# Fitting a nanobody to a helix and loop on a bacterial cyclase

How do you grip a surface where polar side chains, exposed backbone and hydrophobic groups sit side by side? Any polar group you bury gives up water and needs a new partner, while hydrophobic contact pays only if the shapes match. That is the problem posed by this site on a cyclase from the Terrabacteria group.

Both the structures and the effect of each swap are computed predictions, not measurements.

Target: MSYVVFRAKVADYDTWKQVFDEDATDRKSGGSEGGQLFRDASDPNLVFILFKWDLDKAREYGQSQHLQKKMQEAGVTEAPDIFFMEEVGQLSS

Starting nanobody: QVQLQESGGGLVQAGGSLRLSCAVSGITVSDYALYWYRQAPGKQRELVAIIPLKGKTHYADSAKGRFTISRDNTKNTVYLQMDNLKPEDTAVYYCNALINFEFYWGQGTQVTVSS

Backbone model:
């Protein structure tokens, strides 16, 4: 099963979250099956997302004009990190 | 190809003002988020201000109330108005743009604030 990890620092979480939520329909149409959104426990402007997503579709979505435009509204303060991953196991503890 | 060129830096007395300019080519500033960063000697580069494509500008705490980011779409130029300058504002100031998940940087302009 494949996943995408997205890590970003943002200038203002609430502004970023609004832009992120506006993108939800486009992500679903682009093949995202949802995921989990996290905020760092010490830095509330550091966000981390684990998406369930077919990797070919996720790469196509990452290159789309509409995502590029959303990134111009999001207020990231560093270049984001994006990792395309395959699950290799599950841990009981 | 994208190029960003800062100007307007210099030596200024504490309490004074400077306006930095960033001439941009290769992209249209009205289509991109634009940023100012600064780096003092021996320190990490830090965010100063963001003017996003839409929505409100953002300022680092050290800049709020003293600095103003703006853009002039007809000149394809981004500005940083810096008022009430302090010696702690001494740094190389860089403008940059976020393009395809990467930051593109200018060469920087030196601002030196004497007490």
């Amino acid at each position: 099963m494949s996943y995408v990890v997205f890590r970003a620092k943002v200038a203002d979480y609430d502004t970023w979250k609004q832009v992120f939520d506006e993108d939800a329909t486009d992500r679903k149409s682009g093949g995202s099956e949802g995921g989990q959104l996290f905020r760092d426990a010490s830095d509330p402007n550091l966000v981390f997302i684990l998406f369930k997503w077919d990797l070919d579709k996720a790469r196509e979505y990452g290159q789309s004009q509409h995502l590029q435009k959303k990134m111009q509204e999001a207020g990231v303060t560093e270049a984001p990190d994006i990792f395309f991953m395959e699950e290799v196991g599950q841990l009981s503890s | 190809q994208v190029q960003l060129q800062e100007s307007g830096g210099g030596l200024v007395q504490a309490g004074g003002s400077l306006r930095l300019s960033c001439a941009v080519s290769g992209i249209t500033v009205s289509d991109y988020a634009l940023y100012w960063y600064r780096q003092a000697p021996g320190k990490q580069r830090e965010l100063v201000a963001i003017i996003p494509l839409k929505g409100k500008t953002h300022y680092a705490d050290s800049a709020k109330g003293r600095f103003t980011i703006s853009r002039d779409n007809t000149k394809n130029t981004v500005y940083l108005q810096m008022d009430n300058l302090k010696p702690e504002d001494t740094a190389v100031y860089y403008c940059n743009a976020l393009i395809n998940f990467e930051f593109y940087w200018g060469q920087g302009t030196q601002v030196t604030v004497s007490s």

Numbering is sequential along each chain, with no antibody scheme. Each variant is built on and compared with the best design so far, which I call the template.

## 1. P52->L

The binder's P52, in CDR2, only grazes target Q72. Predicted binding after the swap is better than the template's, so L52 is carried forward. The leucine rests against target G75, and binder K56 gains a hydrogen bond to target T15. Leucine probably reaches surface that proline cannot, and may also free the loop to adjust.

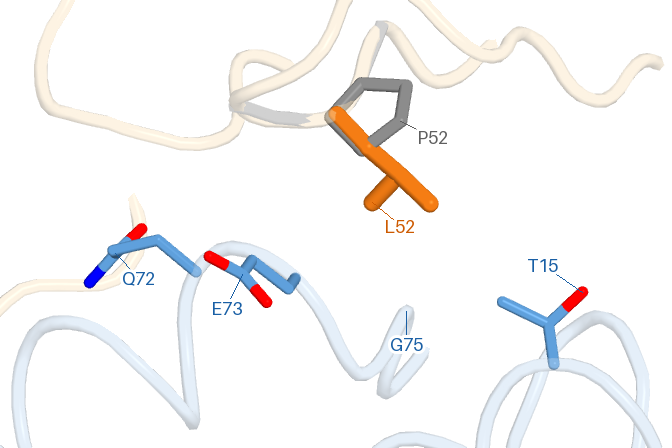
P52->L beside target T15, Q72, E73 and G75, with the old side chain gray, the new one orange and target residues blue. Only one of the repeated predictions is pictured each time, with dashes for its possible hydrogen bonds; a bond that most other predictions lack is treated as absent in the text.

## 2. Y32->R

Y32, in CDR1, lies against target Q72. The modelled hold is neither tighter nor looser, and the template stays. Arginine makes the same contact, suggesting that an aromatic ring is optional here.

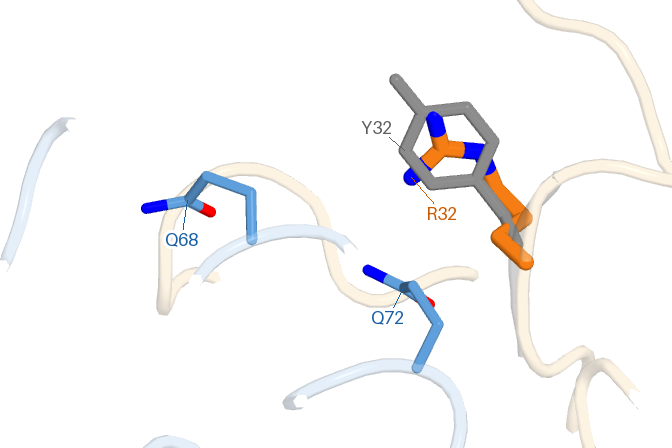
Y32->R near target Q68 and Q72.

## 3. H58->I

H58, in CDR2, touches target A11 and D12. With isoleucine, the binder should bind more avidly, and this becomes the template. I58 touches A11, while binder Y35 and F103 both gain contact with target V76. A nonpolar side chain plausibly suits alanine's methyl group and lets the neighboring surfaces settle together.

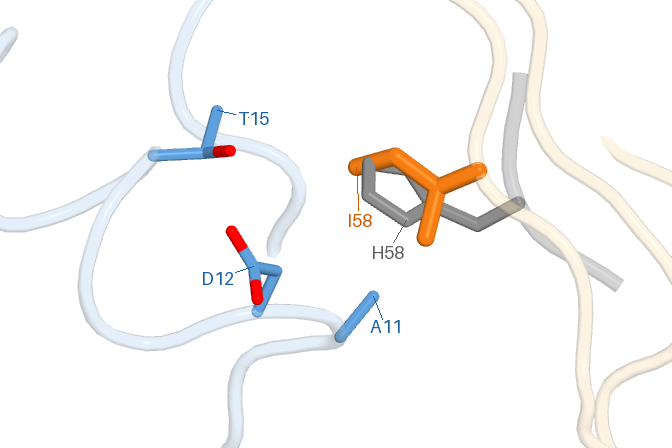
H58->I with target A11, D12 and T15.

## 4. A33->T

A33, in CDR1, sits against target Q72 and hydrogen-bonds to it through its own backbone. Carrying threonine, the binder is probably much weaker, so alanine stays. T33 keeps that bond and adds one to Q72's backbone, but the packing on Q72 goes, as does binder L98's contact with target M71. The branched side chain likely disturbs a close fit by more than a hydrogen bond can repay.

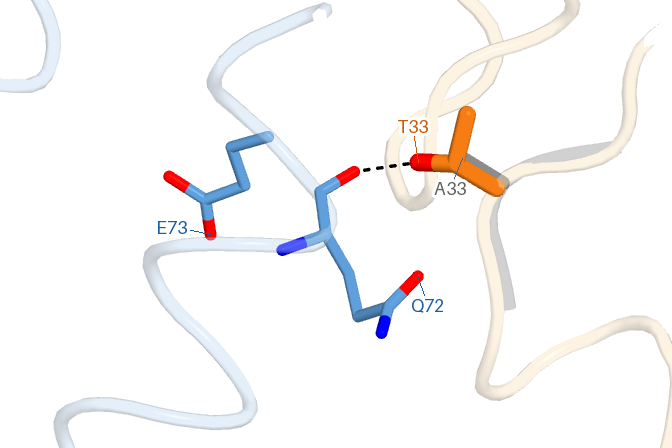
A33->T next to target Q72 and E73.

## 5. L53->G, K54->R and F101->Y

In CDR2, L53 touches target Q72 and E73 and shares a backbone hydrogen bond with Q72, while K54 leans on E73. In CDR3, F101 covers target L67, Q68, M71, P80 and I82. Computed binding improves, and all three swaps join the template.

G53 keeps the Q72 bond, and the backbones of G53 and R54 now both bond to E73. Y101 keeps most of the patch, trading L67 for contact with target G62 and a hydrogen bond to its backbone. Binder I58 reaches target T15 and N100 bonds to target Q68, though L98 loses M71. The added hydrogen bonds may explain the gain, but no single swap can take the credit.

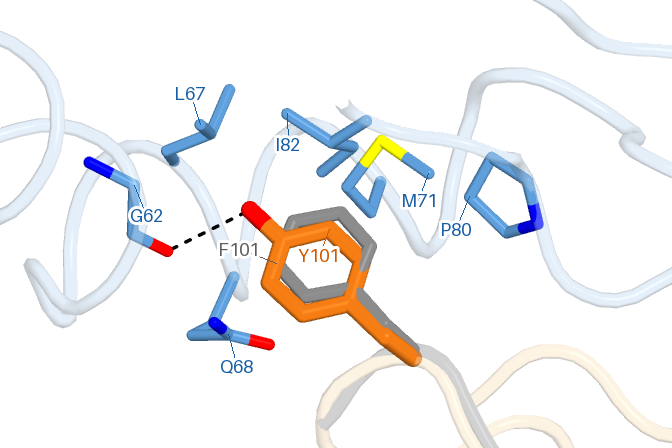
F101->Y among target G62, L67, Q68, M71, P80 and I82.

## 6. A33->I

Here A33, with its packing and backbone bond to target Q72, becomes isoleucine. The predicted hold is far looser, and the swap is dropped. No reliable bound arrangement emerges. Since polar threonine also fares badly, bulk or branching near the backbone looks like the shared problem.

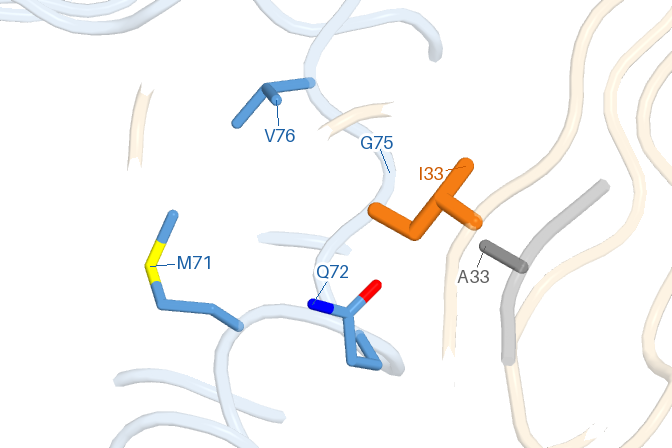
A33->I near target M71, Q72, G75 and V76.

## 7. L52->K

In the current template, L52 rests on target E73. The lysine variant should bind less avidly, so leucine remains. K52 still touches E73 and bonds to its backbone, but binder K56 loses target T15 and I58 loses target D12. No salt bridge appears, so the new charge may bring little to offset the disturbance along CDR2.

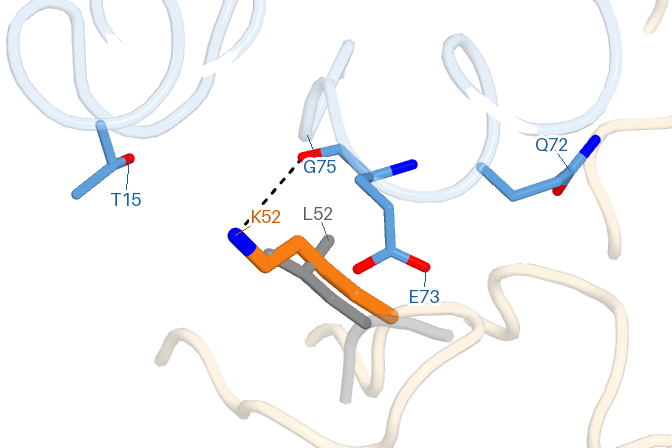
L52->K with target T15, Q72, E73 and G75.

## 8. I50->F

I50, in CDR2, only brushes target A11 and G75. With phenylalanine, this is probably a far weaker binder, and I50 is kept. The ring contacts both residues, but binder K56 no longer packs against target T15, nor I58 against D12. My reading is that the ring acts as a wedge: light contact need not mean spare room.

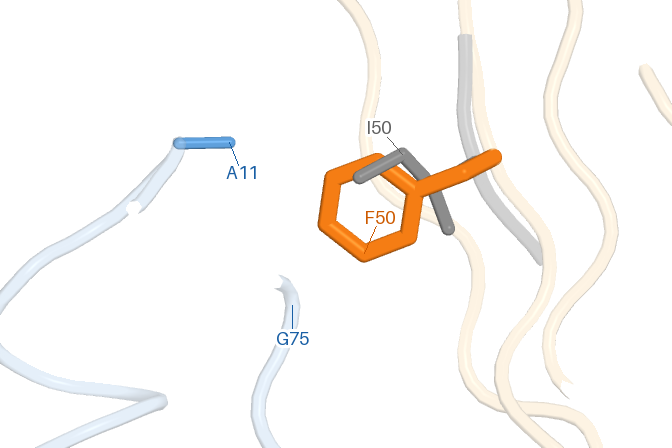
I50->F facing target A11 and G75.

## 9. G53->L, R54->G and I58->H

G53 bonds through its backbone to target Q72 and E73, R54 bonds to and touches E73, and I58 spans target A11, D12 and T15. Modelled binding is worse, and the template is unchanged.

L53 keeps the Q72 bond and touches target K69, Q72 and E73, and L52 picks up target G75. However, both bonds to E73 vanish, G54 has no lasting contact, and H58 retains only A11. Histidine's poorer showing in variant 3 makes it a suspect, though the swaps cannot be separated.

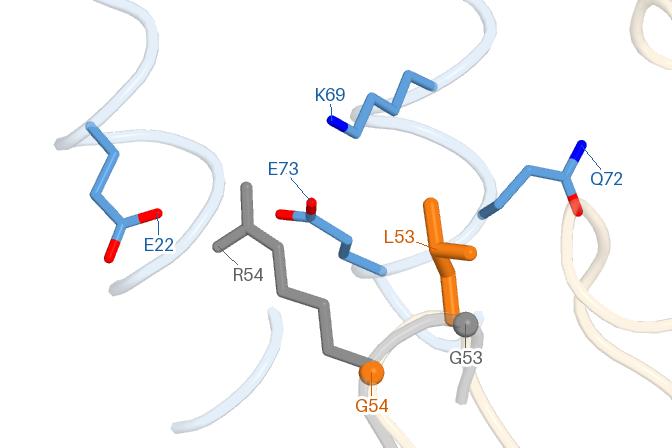
G53->L and R54->G near target E22, K69, Q72 and E73.

## 10. G53->A

G53 meets target Q72 and E73 through backbone hydrogen bonds. The predicted hold with alanine is about the same, and glycine stays. A53 keeps the Q72 bond and gains packing there while losing the E73 bond, which may be an even trade.

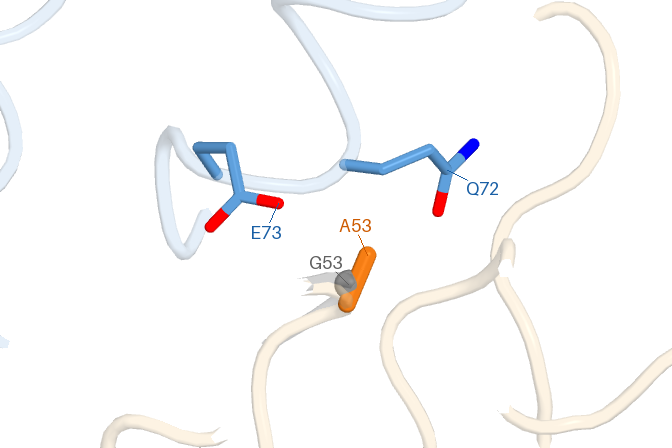
G53->A beside target Q72 and E73.

## 11. D31->L, Y32->K and F103->M

In CDR1, D31 skims target Q72 and Y32 lies against it. In CDR3, F103 runs along the target loop from V76 to A79. This variant should bind about as avidly as the template, which is retained.

L31 and K32 behave like their predecessors, and M103 covers T77 to A79 but misses V76. Binder N100 gains a backbone bond to target Q68, while I58 loses T15. Flexible methionine seems able to do most of the ring's job, at least in this combination.

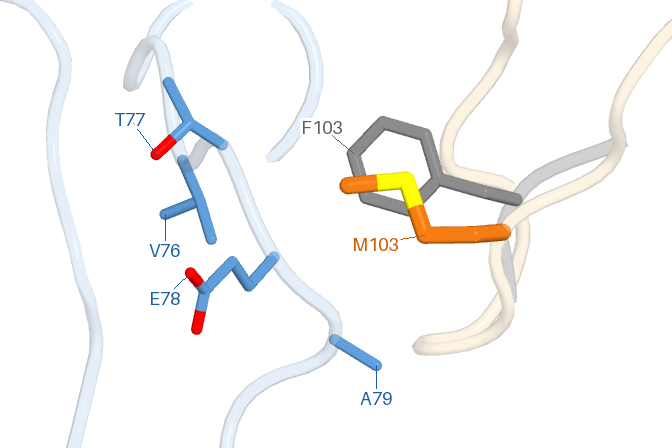
F103->M along target V76, T77, E78 and A79.

## 12. Y32->R, L52->D and F103->Y

Y32 contacts target Q72, L52 contacts E73, and F103 lines V76 to A79. Carrying these swaps, the binder is probably much weaker, and none is kept. The complex is too uncertain to read contacts from. Y32->R was neutral on an earlier template, which points toward the other two. Aspartate could repel target E73, or tyrosine's hydroxyl could crowd the loop, but neither is tested alone.

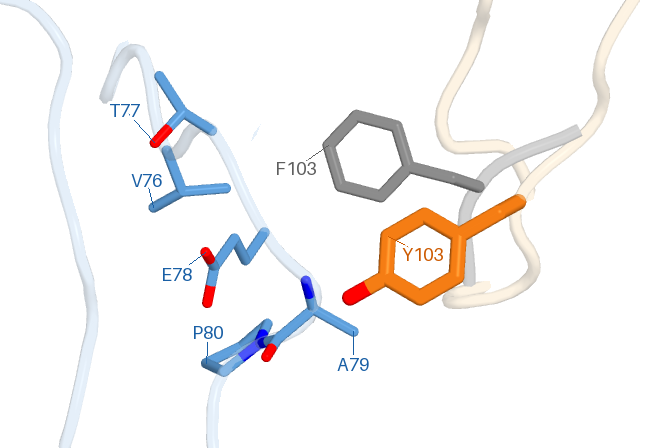
F103->Y, laid onto the earlier design's pose, with target V76, T77, E78, A79 and P80.

## 13. L52->I, R54->F and F103->L

L52 and R54 both meet target E73, and F103 follows the V76 to A79 loop. Predicted binding is far worse, so the template stands. Again there is no dependable pose, and so no contacts to explain the result. Even mild-looking swaps such as leucine to isoleucine alter shape, but any of the three could be responsible.

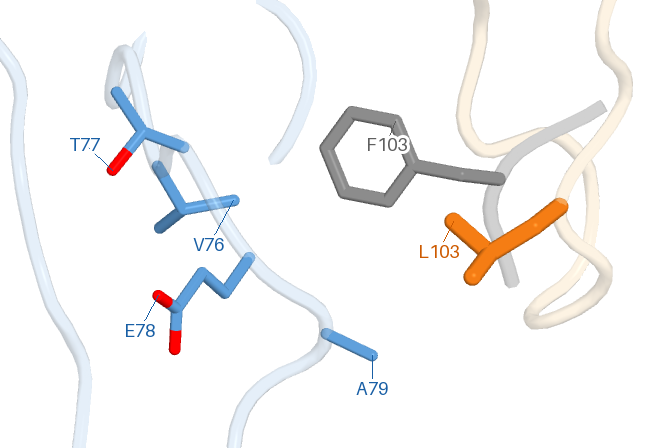
F103->L, laid onto the earlier design's pose, with target V76, T77, E78 and A79.

## 14. I58->L

I58 touches target A11, D12 and T15. The computed hold is essentially unchanged, and isoleucine stays. L58 contacts only D12, so aliphatic character may matter more here than the exact contacts.

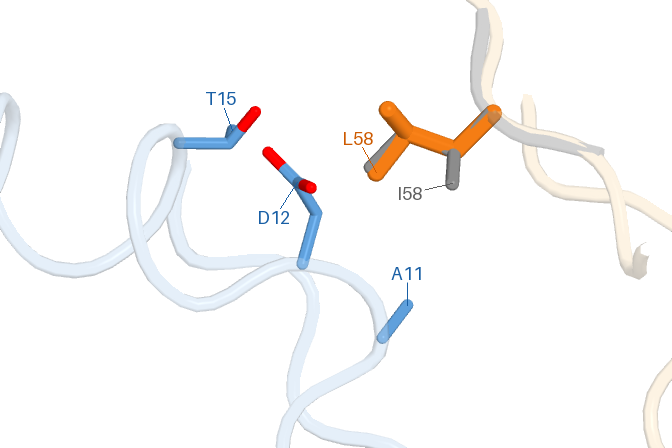
I58->L near target A11, D12 and T15.

## 15. Y101->V

Y101 bonds to the backbone of target G62 and packs against G62, Q68, M71, P80 and I82. With valine, the binder should bind less avidly, so tyrosine is kept. V101 reaches only M71, and binder N100 loses its bond to target Q68. Valine is apparently too short to span this patch.

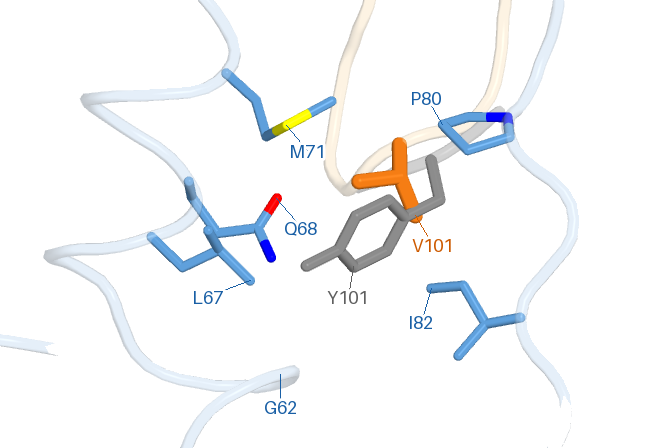
Y101->V among target G62, L67, Q68, M71, P80 and I82.

## 16. N100->S

N100, in CDR3, hydrogen-bonds to target Q68. The serine variant is probably no different a binder, and the template stays. S100 hardly reaches Q68, suggesting that this bond is worth little more than the bonds to water it replaces.

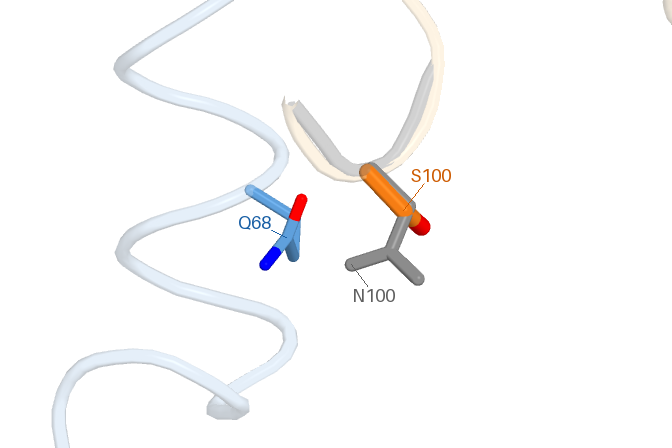
N100->S beside target Q68.

## The resulting design

The best design is variant 5, carrying P52->L, L53->G, K54->R, H58->I and F101->Y. It is predicted to bind far better than the starting nanobody, with a confidently modelled interface.

Final nanobody: QVQLQESGGGLVQAGGSLRLSCAVSGITVSDYALYWYRQAPGKQRELVAIILGRGKTIYADSAKGRFTISRDNTKNTVYLQMDNLKPEDTAVYYCNALINYEFYWGQGTQVTVSS

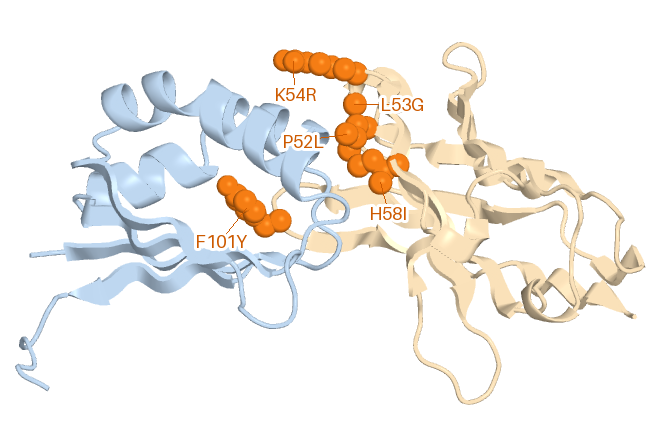
The whole final complex, with the target pale blue, the binder pale orange and the side chains that differ from the start as orange spheres.

## What this target wants

The predictions favor a close fit around target Q72 and E73, held largely by the backbone of binder residues 33, 53, 54 and 98. Alanine is preferred at 33, and glycine or alanine serves at 53. Leucine is the best residue tried at 52, and isoleucine or leucine suits 58, facing target A11, D12 and T15.

They also favor a large aromatic at 101, spanning target M71, P80 and I82, with tyrosine reaching G62. Phenylalanine, or possibly methionine, fits at 103 along the V76 to A79 loop. Binder Y35 and Y37 bond to that loop's backbone, though neither was varied. Positions 32 and 100 look forgiving.

The models argue against branched residues at 33, phenylalanine at 50, lysine at 52 and shrinking 101 to valine. Above all, avoid buying one new contact at the cost of the fit around it.